# Interface variants of a minibinder against BCL2 like 15

The starting design is a 69-residue minibinder that lies with its second and third helices against BCL2 like 15 from Neognathae. All structures and effects on binding are computed, not measured, and reflect how a structure prediction model rates each interface.

Target sequence: MRTFEEQTVCVVEALFDDLLNEDEADFRCLQTDSGVSVQSEEEPPSGFDPVIIANRLRQIGDQCNMDFERVSSQVLREVLMGKMEKFGAAVDSLCRRWSDQNPELVYERAFLSVSVKLMMYILKKGAANVNPGHLVKAINENTQVKNYIEARGGWEKLDN

Starting design: NEEIEELRRIIERLKAAGASSLKMFNNISFASFQLSFIEYLDRKGASEERVQSKINFLRRYLEELERQQ

Modelled complex:
Amino acid sequence: MRTFEEQTVCVVEALFDDLLNEDEADFRCLQTDSGVSVQSEEEPPSGFDPVIIANRLRQIGDQCNMDFERVSSQVLREVLMGKMEKFGAAVDSLCRRWSDQNPELVYERAFLSVSVKLMMYILKKGAANVNPGHLVKAINENTQVKNYIEARGGWEKLDN
Amino acid sequence: NEEIEELRRIIERLKAAGASSLKMFNNISFASFQLSFIEYLDRKGASEERVQSKINFLRRYLEELERQQ
């Protein structure tokens, strides 16, 4: 039922929920006296499970070892100063640089890895103007990444 | 949304008071991120129940941060 673009929204939102829930779960444990544990026994639905896919996407982001503080890139500096409309261009510039240094790296995978890692980096710096829409836009506007994912069975088969 | 603006004012108050530690600074930054996500969900038209749930959590989180401050 969902298009690729709608699935991207679901996956990226699940990624953001996951990042927030790590701290939220810790906080709830400290604030509640009840023994209510979050039971992670959700049966995977056949096919599209955004929570599982988001976890795989996060792991892809963890593979990026770029030190964004040492990269000389004008577009990256603009993004770090708050010009989030340039997020996709910054990711593209960075992933091409990473691919140049690592010739076996597939562009589309590098794009996914850098996009997630850079988004996490920006979030850790406390940038209040970042939201899921910036990552969704970067992925959905990249036809190469879309074609790459769809050719391999769609979001549901990402790193399966 | 009046509840979102209330939460924003609390966050701005915490920022103005200054963080007492790196942990408090990170917690305030986390609260700012939560609010941005709530605003995104609200503008996108996510269900009122989902938005309200996140608002309720962030309010409790901010109340705890103010108590610690």

On binder helix 2, F30, F33, Q34 and F37 gather around target L20, while Y40 and K44 reach target E13. On helix 3, R50 and K54 face the target's acidic E13 and D17, and F57, Y61 and E64 rest against target F27. Each trial mutates the template, the best design so far, and is compared with it.

## Helix 2 and its flanking contacts

Trial 1 combines Y to I at position 40 with E to Q at position 64. Y40 hydrogen-bonds to target E13 and lies against N131 and P132, while binder E64 touches target F27. Predicted binding is weaker, and the starting design remains the template. The variant cannot be placed reliably. Isoleucine lacks tyrosine's reach and hydroxyl, a plausible cause, although the two mutations are not separated.

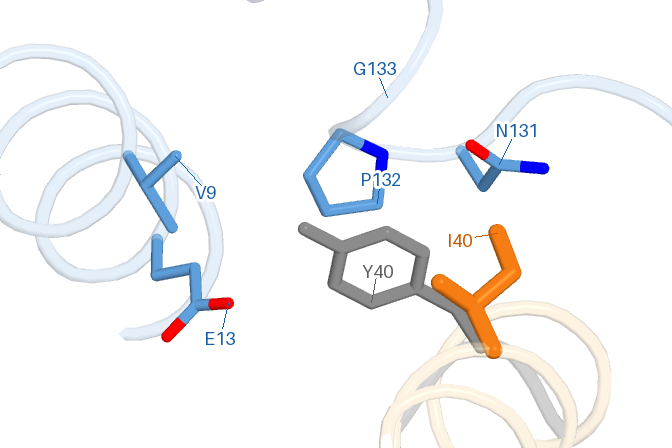
Y to I at position 40, overlaid on the template pose near target V9, E13, N131 and P132, with the old side chain gray, the new one orange and target residues blue. These views use one predicted model apiece and draw its polar contacts as dashes; some don't hold up in repeat predictions, and the text doesn't count them.

Trial 2 makes F to Y at position 30 and F to R at position 33. F30 touches target L20 and D23, and F33 touches target F16, L20 and L123. The pair is predicted to diminish binding and is dropped. No dependable pose emerges, perhaps because arginine's broad, charged tip fits poorly among these nonpolar side chains.

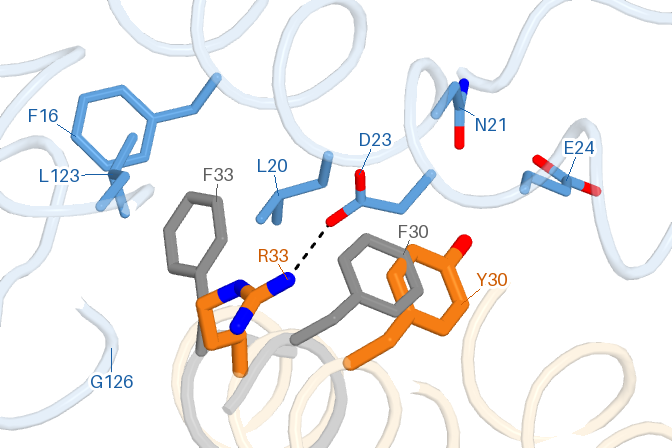
F to R at position 33 and F to Y at position 30, with target F16, L20, D23 and L123.

Trial 3 pairs F to Y at position 30, beside target L20 and D23, with K to Q at position 23, which has no stable target contact. Predicted binding is improved, and both mutations enter the template. Y30 keeps the ring's packing and adds hydrogen bonds to the backbone of target L20 and E24. Q23 makes no lasting contact, so the hydroxyl is the likelier contributor, which also points to arginine as the liability in trial 2.

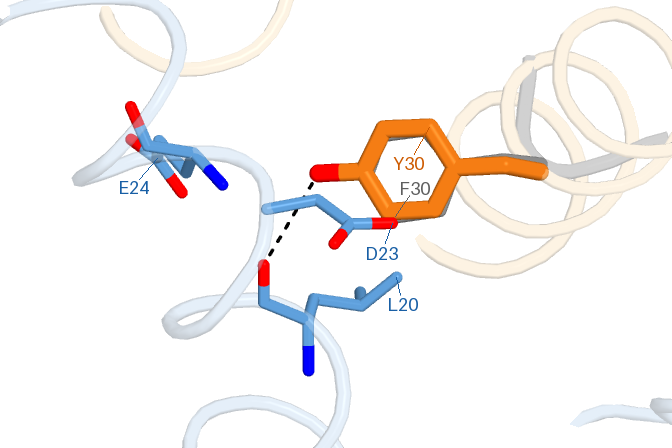
F to Y at position 30, with target L20, D23 and E24.

Trial 4 introduces F to W at position 33 and L to H at position 41. F33 now lies against target F16, L19, L20 and L123, whereas L41 has no steady partner. Predicted binding is much weaker, and the template stands. The pose is uncertain. Tryptophan may overfill the site, or histidine may disturb the binder's own packing.

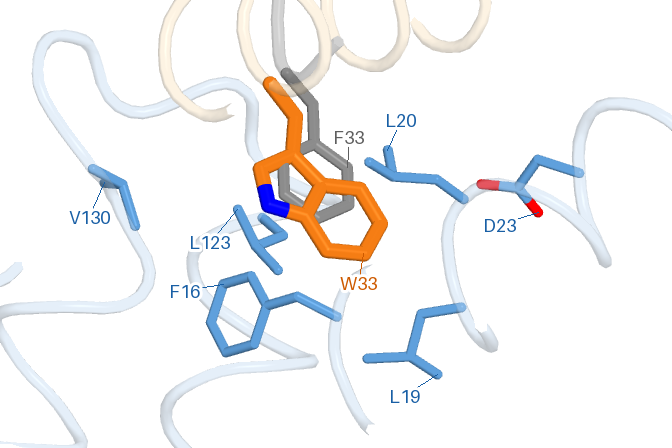
F to W at position 33, with target F16, L19, L20 and L123.

## Contacts with target E13, D17 and D23

Trial 5 makes F to K at position 33 and K to R at position 44. F33 occupies the same nonpolar patch, and K44 forms a salt bridge with target E13. The pair is predicted to boost binding greatly and is carried forward.

The pose shifts. K33 lies along target L20 and G126, forms a salt bridge with D23 and hydrogen-bonds to the L123 backbone. Binder R44 keeps the bridge to target E13 and adds packing against V9. Binder Y30 trades its hydrogen bond to target L20 for one to N21, and binder R50 loses its bridge to target D17. Either mutation, or the new seating, could account for the gain.

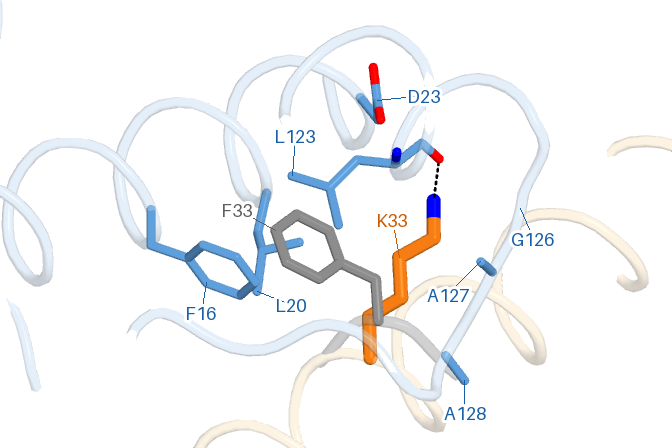
F to K at position 33, with target L20, D23, L123 and G126.

Trial 6 changes R to K at position 50 and K to S at position 54. The old residues form salt bridges with target E13 and D17, respectively. The variant is far inferior by the score and is set aside. It has no reliable placement. Serine cannot replace the charge facing D17, and lysine may reach E13 less well, so either change could be responsible.

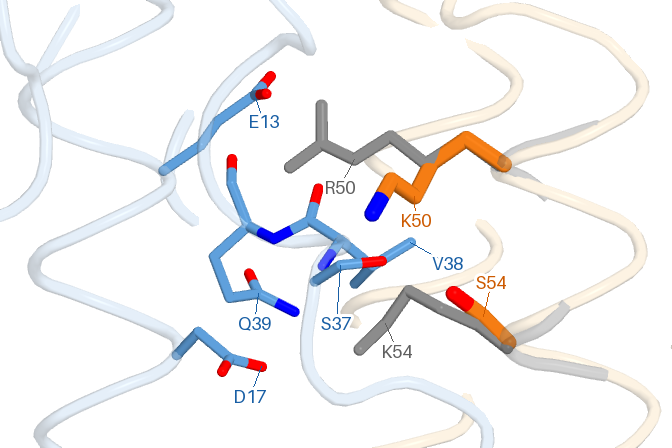
R to K at position 50 and K to S at position 54, overlaid on the template pose near target E13 and D17.

Trial 7 tests K to V at position 33 with S to L at position 53. K33 contacts target L20, D23, L123 and G126, while S53 has no regular contact. Predicted binding is essentially unchanged, and the template is kept. V33 still touches target L20 and G126 but loses lysine's polar bonds, and L53 gains no partner. A shift in pose restores the links from Y30 to target L20 and from R50 to target D17, which may compensate. The bridge to D23 therefore appears dispensable.

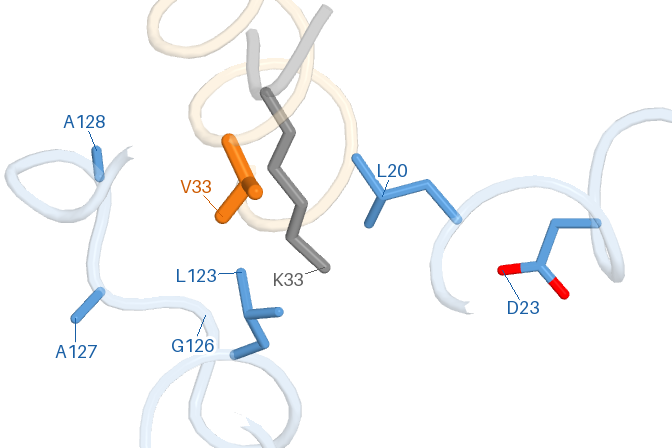
K to V at position 33, with target L20, D23, L123 and G126.

Trial 8 joins S to T at position 32 with R to G at position 44. S32 grazes target A128, and R44 engages target V9 and E13. Predicted binding is sharply reduced, so neither mutation is retained. Neither new residue holds a target contact, and Y40 loses its hydrogen bond to target E13. Glycine is the likelier cause, since it removes a salt bridge and tends to destabilize helices.

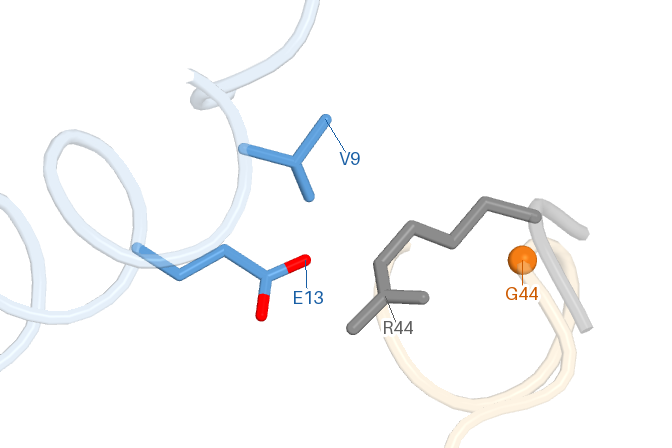
R to G at position 44, with target V9 and E13.

## Helix 2 along the target loops

Trial 9 is a single mutation, N to K at position 26, where the asparagine has no persistent target contact. Predicted binding is stronger, and K26 joins the template. The lysine packs against target E24 and forms a salt bridge with it. Nearby, binder Q23 and N27 gain hydrogen bonds to the backbone of target E24 and D26, respectively. A longer, positive side chain probably helps hold this acidic loop against the helix.

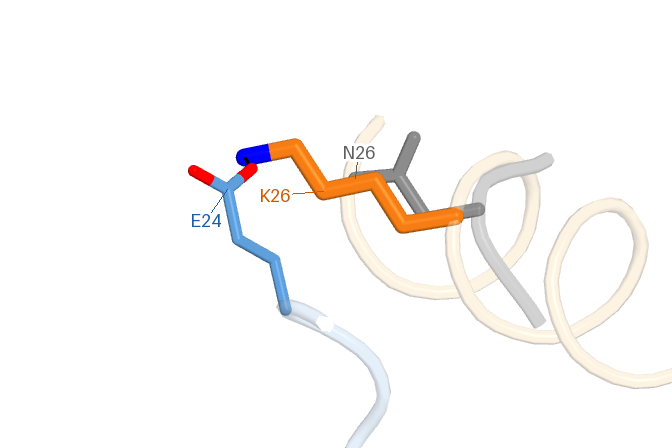
N to K at position 26, with target E24.

Trial 10 restores two starting residues, with Y to F at position 30 and R to K at position 44. Y30 now touches target L20, D23, A25 and F27, and R44 touches target V9 and E13. The pair is predicted to diminish binding greatly and is rejected. F30 loses target L20, while K44 keeps the bridge to target E13 but loses V9. Lost packing at either site may matter, and preserving the ring and the charge does not appear sufficient.

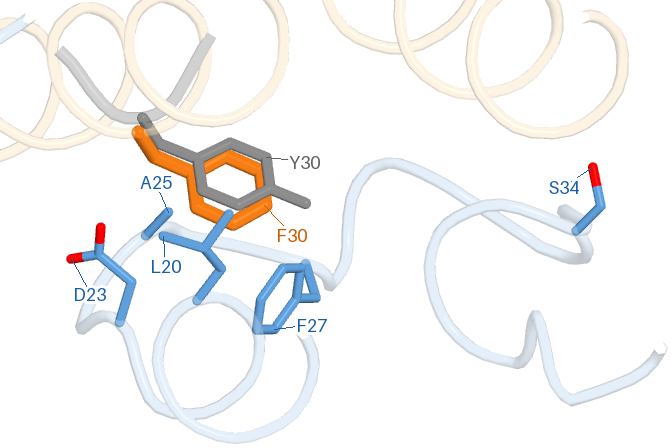
Y to F at position 30, with target L20, D23, A25 and F27.

Trial 11 makes K to R at position 33 and Q to L at position 68. K33 bridges to target D23, packs against L20, L123 and A128, and bonds to the L123 backbone. Binder Q68 only brushes target C29. Predicted binding is much weaker, and the template stays. R33 retains target L20 and D23 but loses L123 and A128, and binder L68 has no steady contact. As in trial 2, arginine's shape may suit this site poorly, though neither trial isolates it.

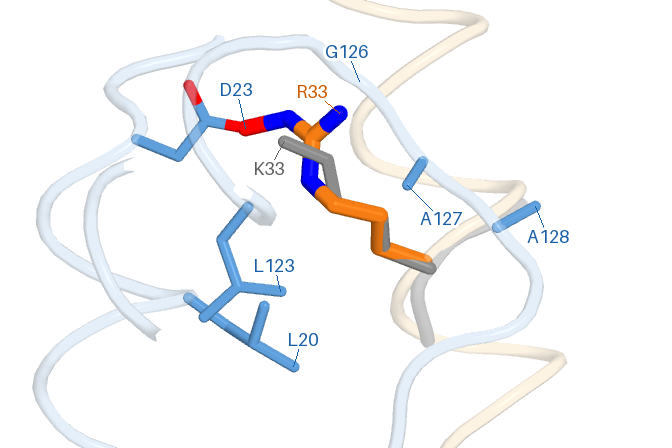
K to R at position 33, with target L20, D23, L123 and A128.

Trial 12 changes Y to R at position 30, replacing the ring that meets target L20, D23, A25 and F27. The variant is inferior by the score and is not kept. R30 merely skims target L20, and binder Q23 and N27 lose their hydrogen bonds to the loop, although other contacts form elsewhere. Despite the nearby acids, this position seems to need aromatic packing more than positive charge.

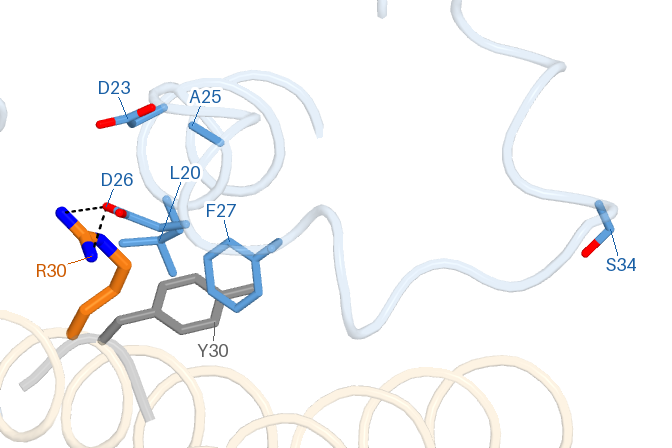
Y to R at position 30, with target L20, D23, A25 and F27.

Trial 13 combines K to R at position 26 with Y to W at position 40. K26 pairs with target E24, while Y40 bonds to target E13 and covers N131, P132 and G133. Predicted binding is reduced, and both mutations are discarded. W40 keeps the packing and adds target V9 but loses the hydrogen bond. R26 has no stable contact, and the loop bonds from binder Q23 and N27 disappear. Losses at either site could explain the result.

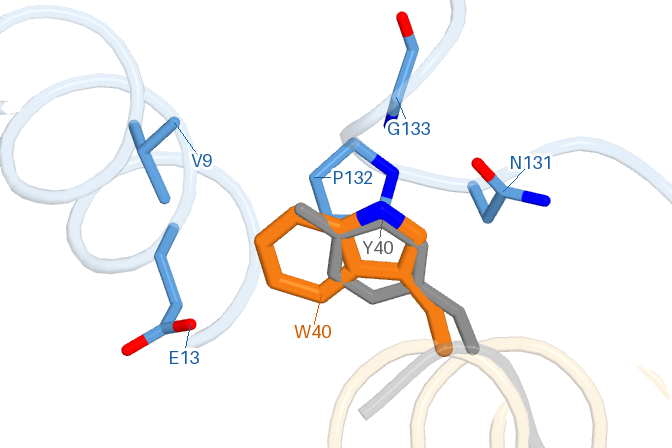
Y to W at position 40, with target V9, E13, N131, P132 and G133.

Trial 14 makes N to D at position 27 and Y to F at position 30. N27 touches target A25 and bonds to the D26 backbone, while binder Y30 spans target L20 and the adjoining loop. Predicted binding is weaker, leaving the template in place. D27 gains a salt bridge with target R28 but sits near the like charge of E24, and binder F30 touches only target L20 and E24. Repulsion, lost backbone bonds and reduced ring packing may all contribute.

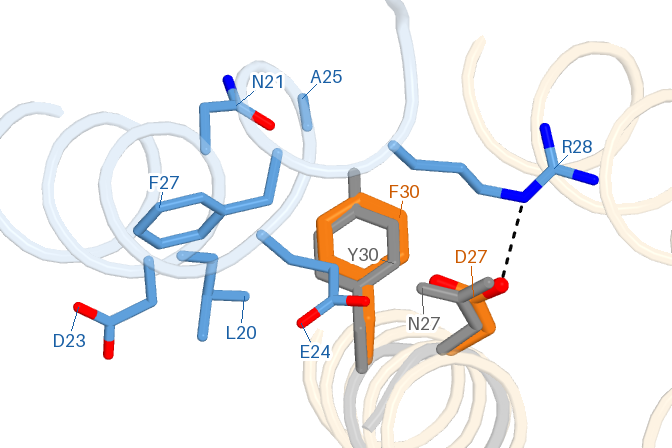
Y to F at position 30 and N to D at position 27, with target L20, E24, A25 and R28.

## Helix 3 and the middle of helix 2

Trial 15 tests F to V at position 57, where the ring now rests against target S34. Predicted binding is about the same, and F57 is retained. V57 touches target L30 instead, and binder Y61 gains contact with target C29. This edge of the interface apparently accepts more than one packing arrangement.

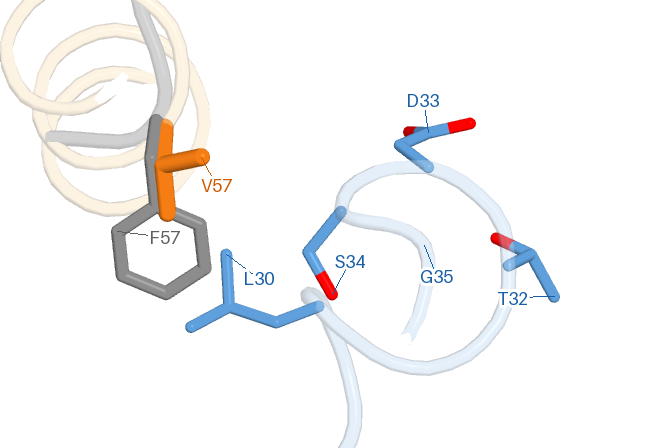
F to V at position 57, with target L30, T32 and S34.

Trial 16 introduces S to M at position 29 and S to N at position 36. S29 lightly contacts target G126, and S36 hydrogen-bonds to the backbone of target A128. The variant is comparable by the score and is not adopted. N36 keeps that bond, adds one to the backbone of target V130 and packs against A128 and N129. Binder M29 finds no steady partner. The contacts do not explain the lack of a gain.

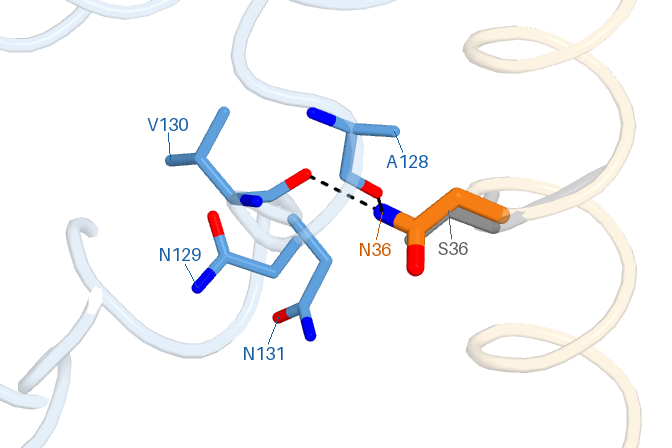
S to N at position 36, with target A128, N129, V130 and N131.

Trial 17 changes R to F at position 60, which makes only glancing contact with target L30 and T32. The mutation is predicted to diminish binding greatly and is dropped. No trustworthy pose results, and the sparse original contacts do not explain so large an effect. One possibility is that the positive charge helps near this acidic target.

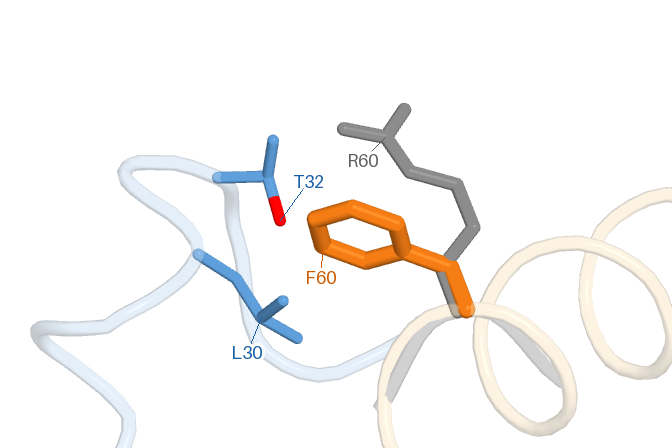
R to F at position 60, overlaid on the template pose near target L30 and T32.

Trial 18 makes F to Y at position 37, which sits among target E13, F16, D17, L20 and P132. Predicted binding is effectively unchanged, and F37 stays. Y37 preserves most of the packing and hydrogen-bonds to target D17 and the E13 backbone, while binder K33 loses its packing against target L123. The new bonds may only repay the cost of removing the hydroxyl from water.

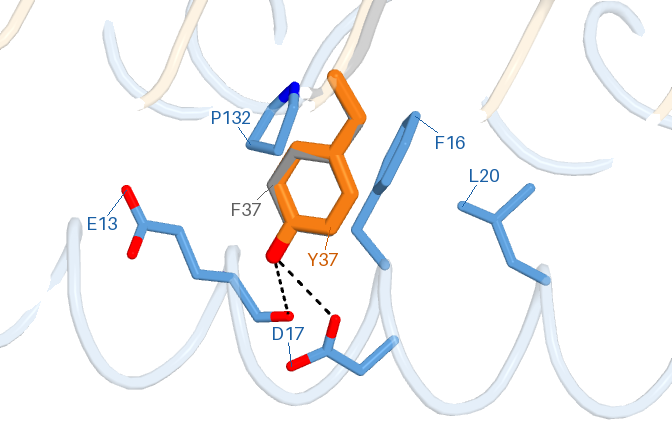
F to Y at position 37, with target E13, F16, D17, L20 and P132.

## The interface as a whole

The best design is the variant from trial 9, whose predicted binding is much stronger than that of the start and whose interface is modelled with confidence. It carries Q23, K26, Y30, K33 and R44 in place of the starting residues.

Final design: NEEIEELRRIIERLKAAGASSLQMFKNISYASKQLSFIEYLDRRGASEERVQSKINFLRRYLEELERQQ

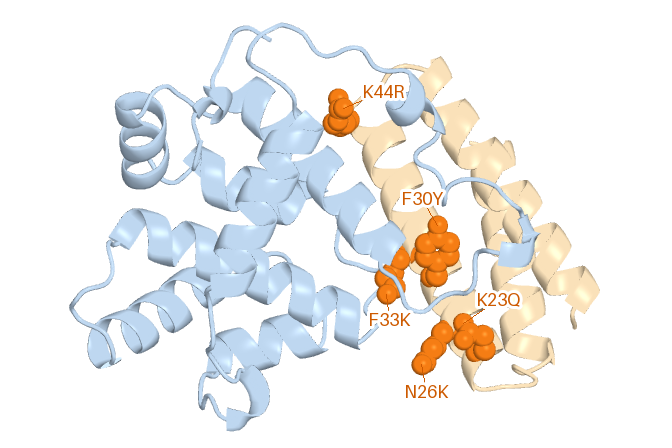
The final complex, with the target pale blue, the binder pale orange and side chains that differ from the start as orange spheres.

The predictions favor a helix that presents aromatic rings to target L20 and P132, flanked by positive side chains matched to individual acids. On the binder, this means tyrosine at positions 30 and 40 and phenylalanine or tyrosine at 37. Around them, K26 pairs with target E24, R44 and R50 with target E13, and K54 with target D17, while the neutral amides Q23 and N27 bond to the target's loop backbone. Position 33 accepts lysine or valine, and positions 36 and 57 tolerate asparagine and valine, respectively.

Single mutations argue against arginine at position 30 and against replacing R60 with phenylalanine. Paired mutations, which assign cause less firmly, argue against arginine or tryptophan at 33, an acid at 27, and removing the partners of target E13 and D17. Lysine and arginine do not appear interchangeable: the favored designs have lysine at 26 and 33 and arginine at 44 and 50, suggesting that shape and reach matter alongside charge.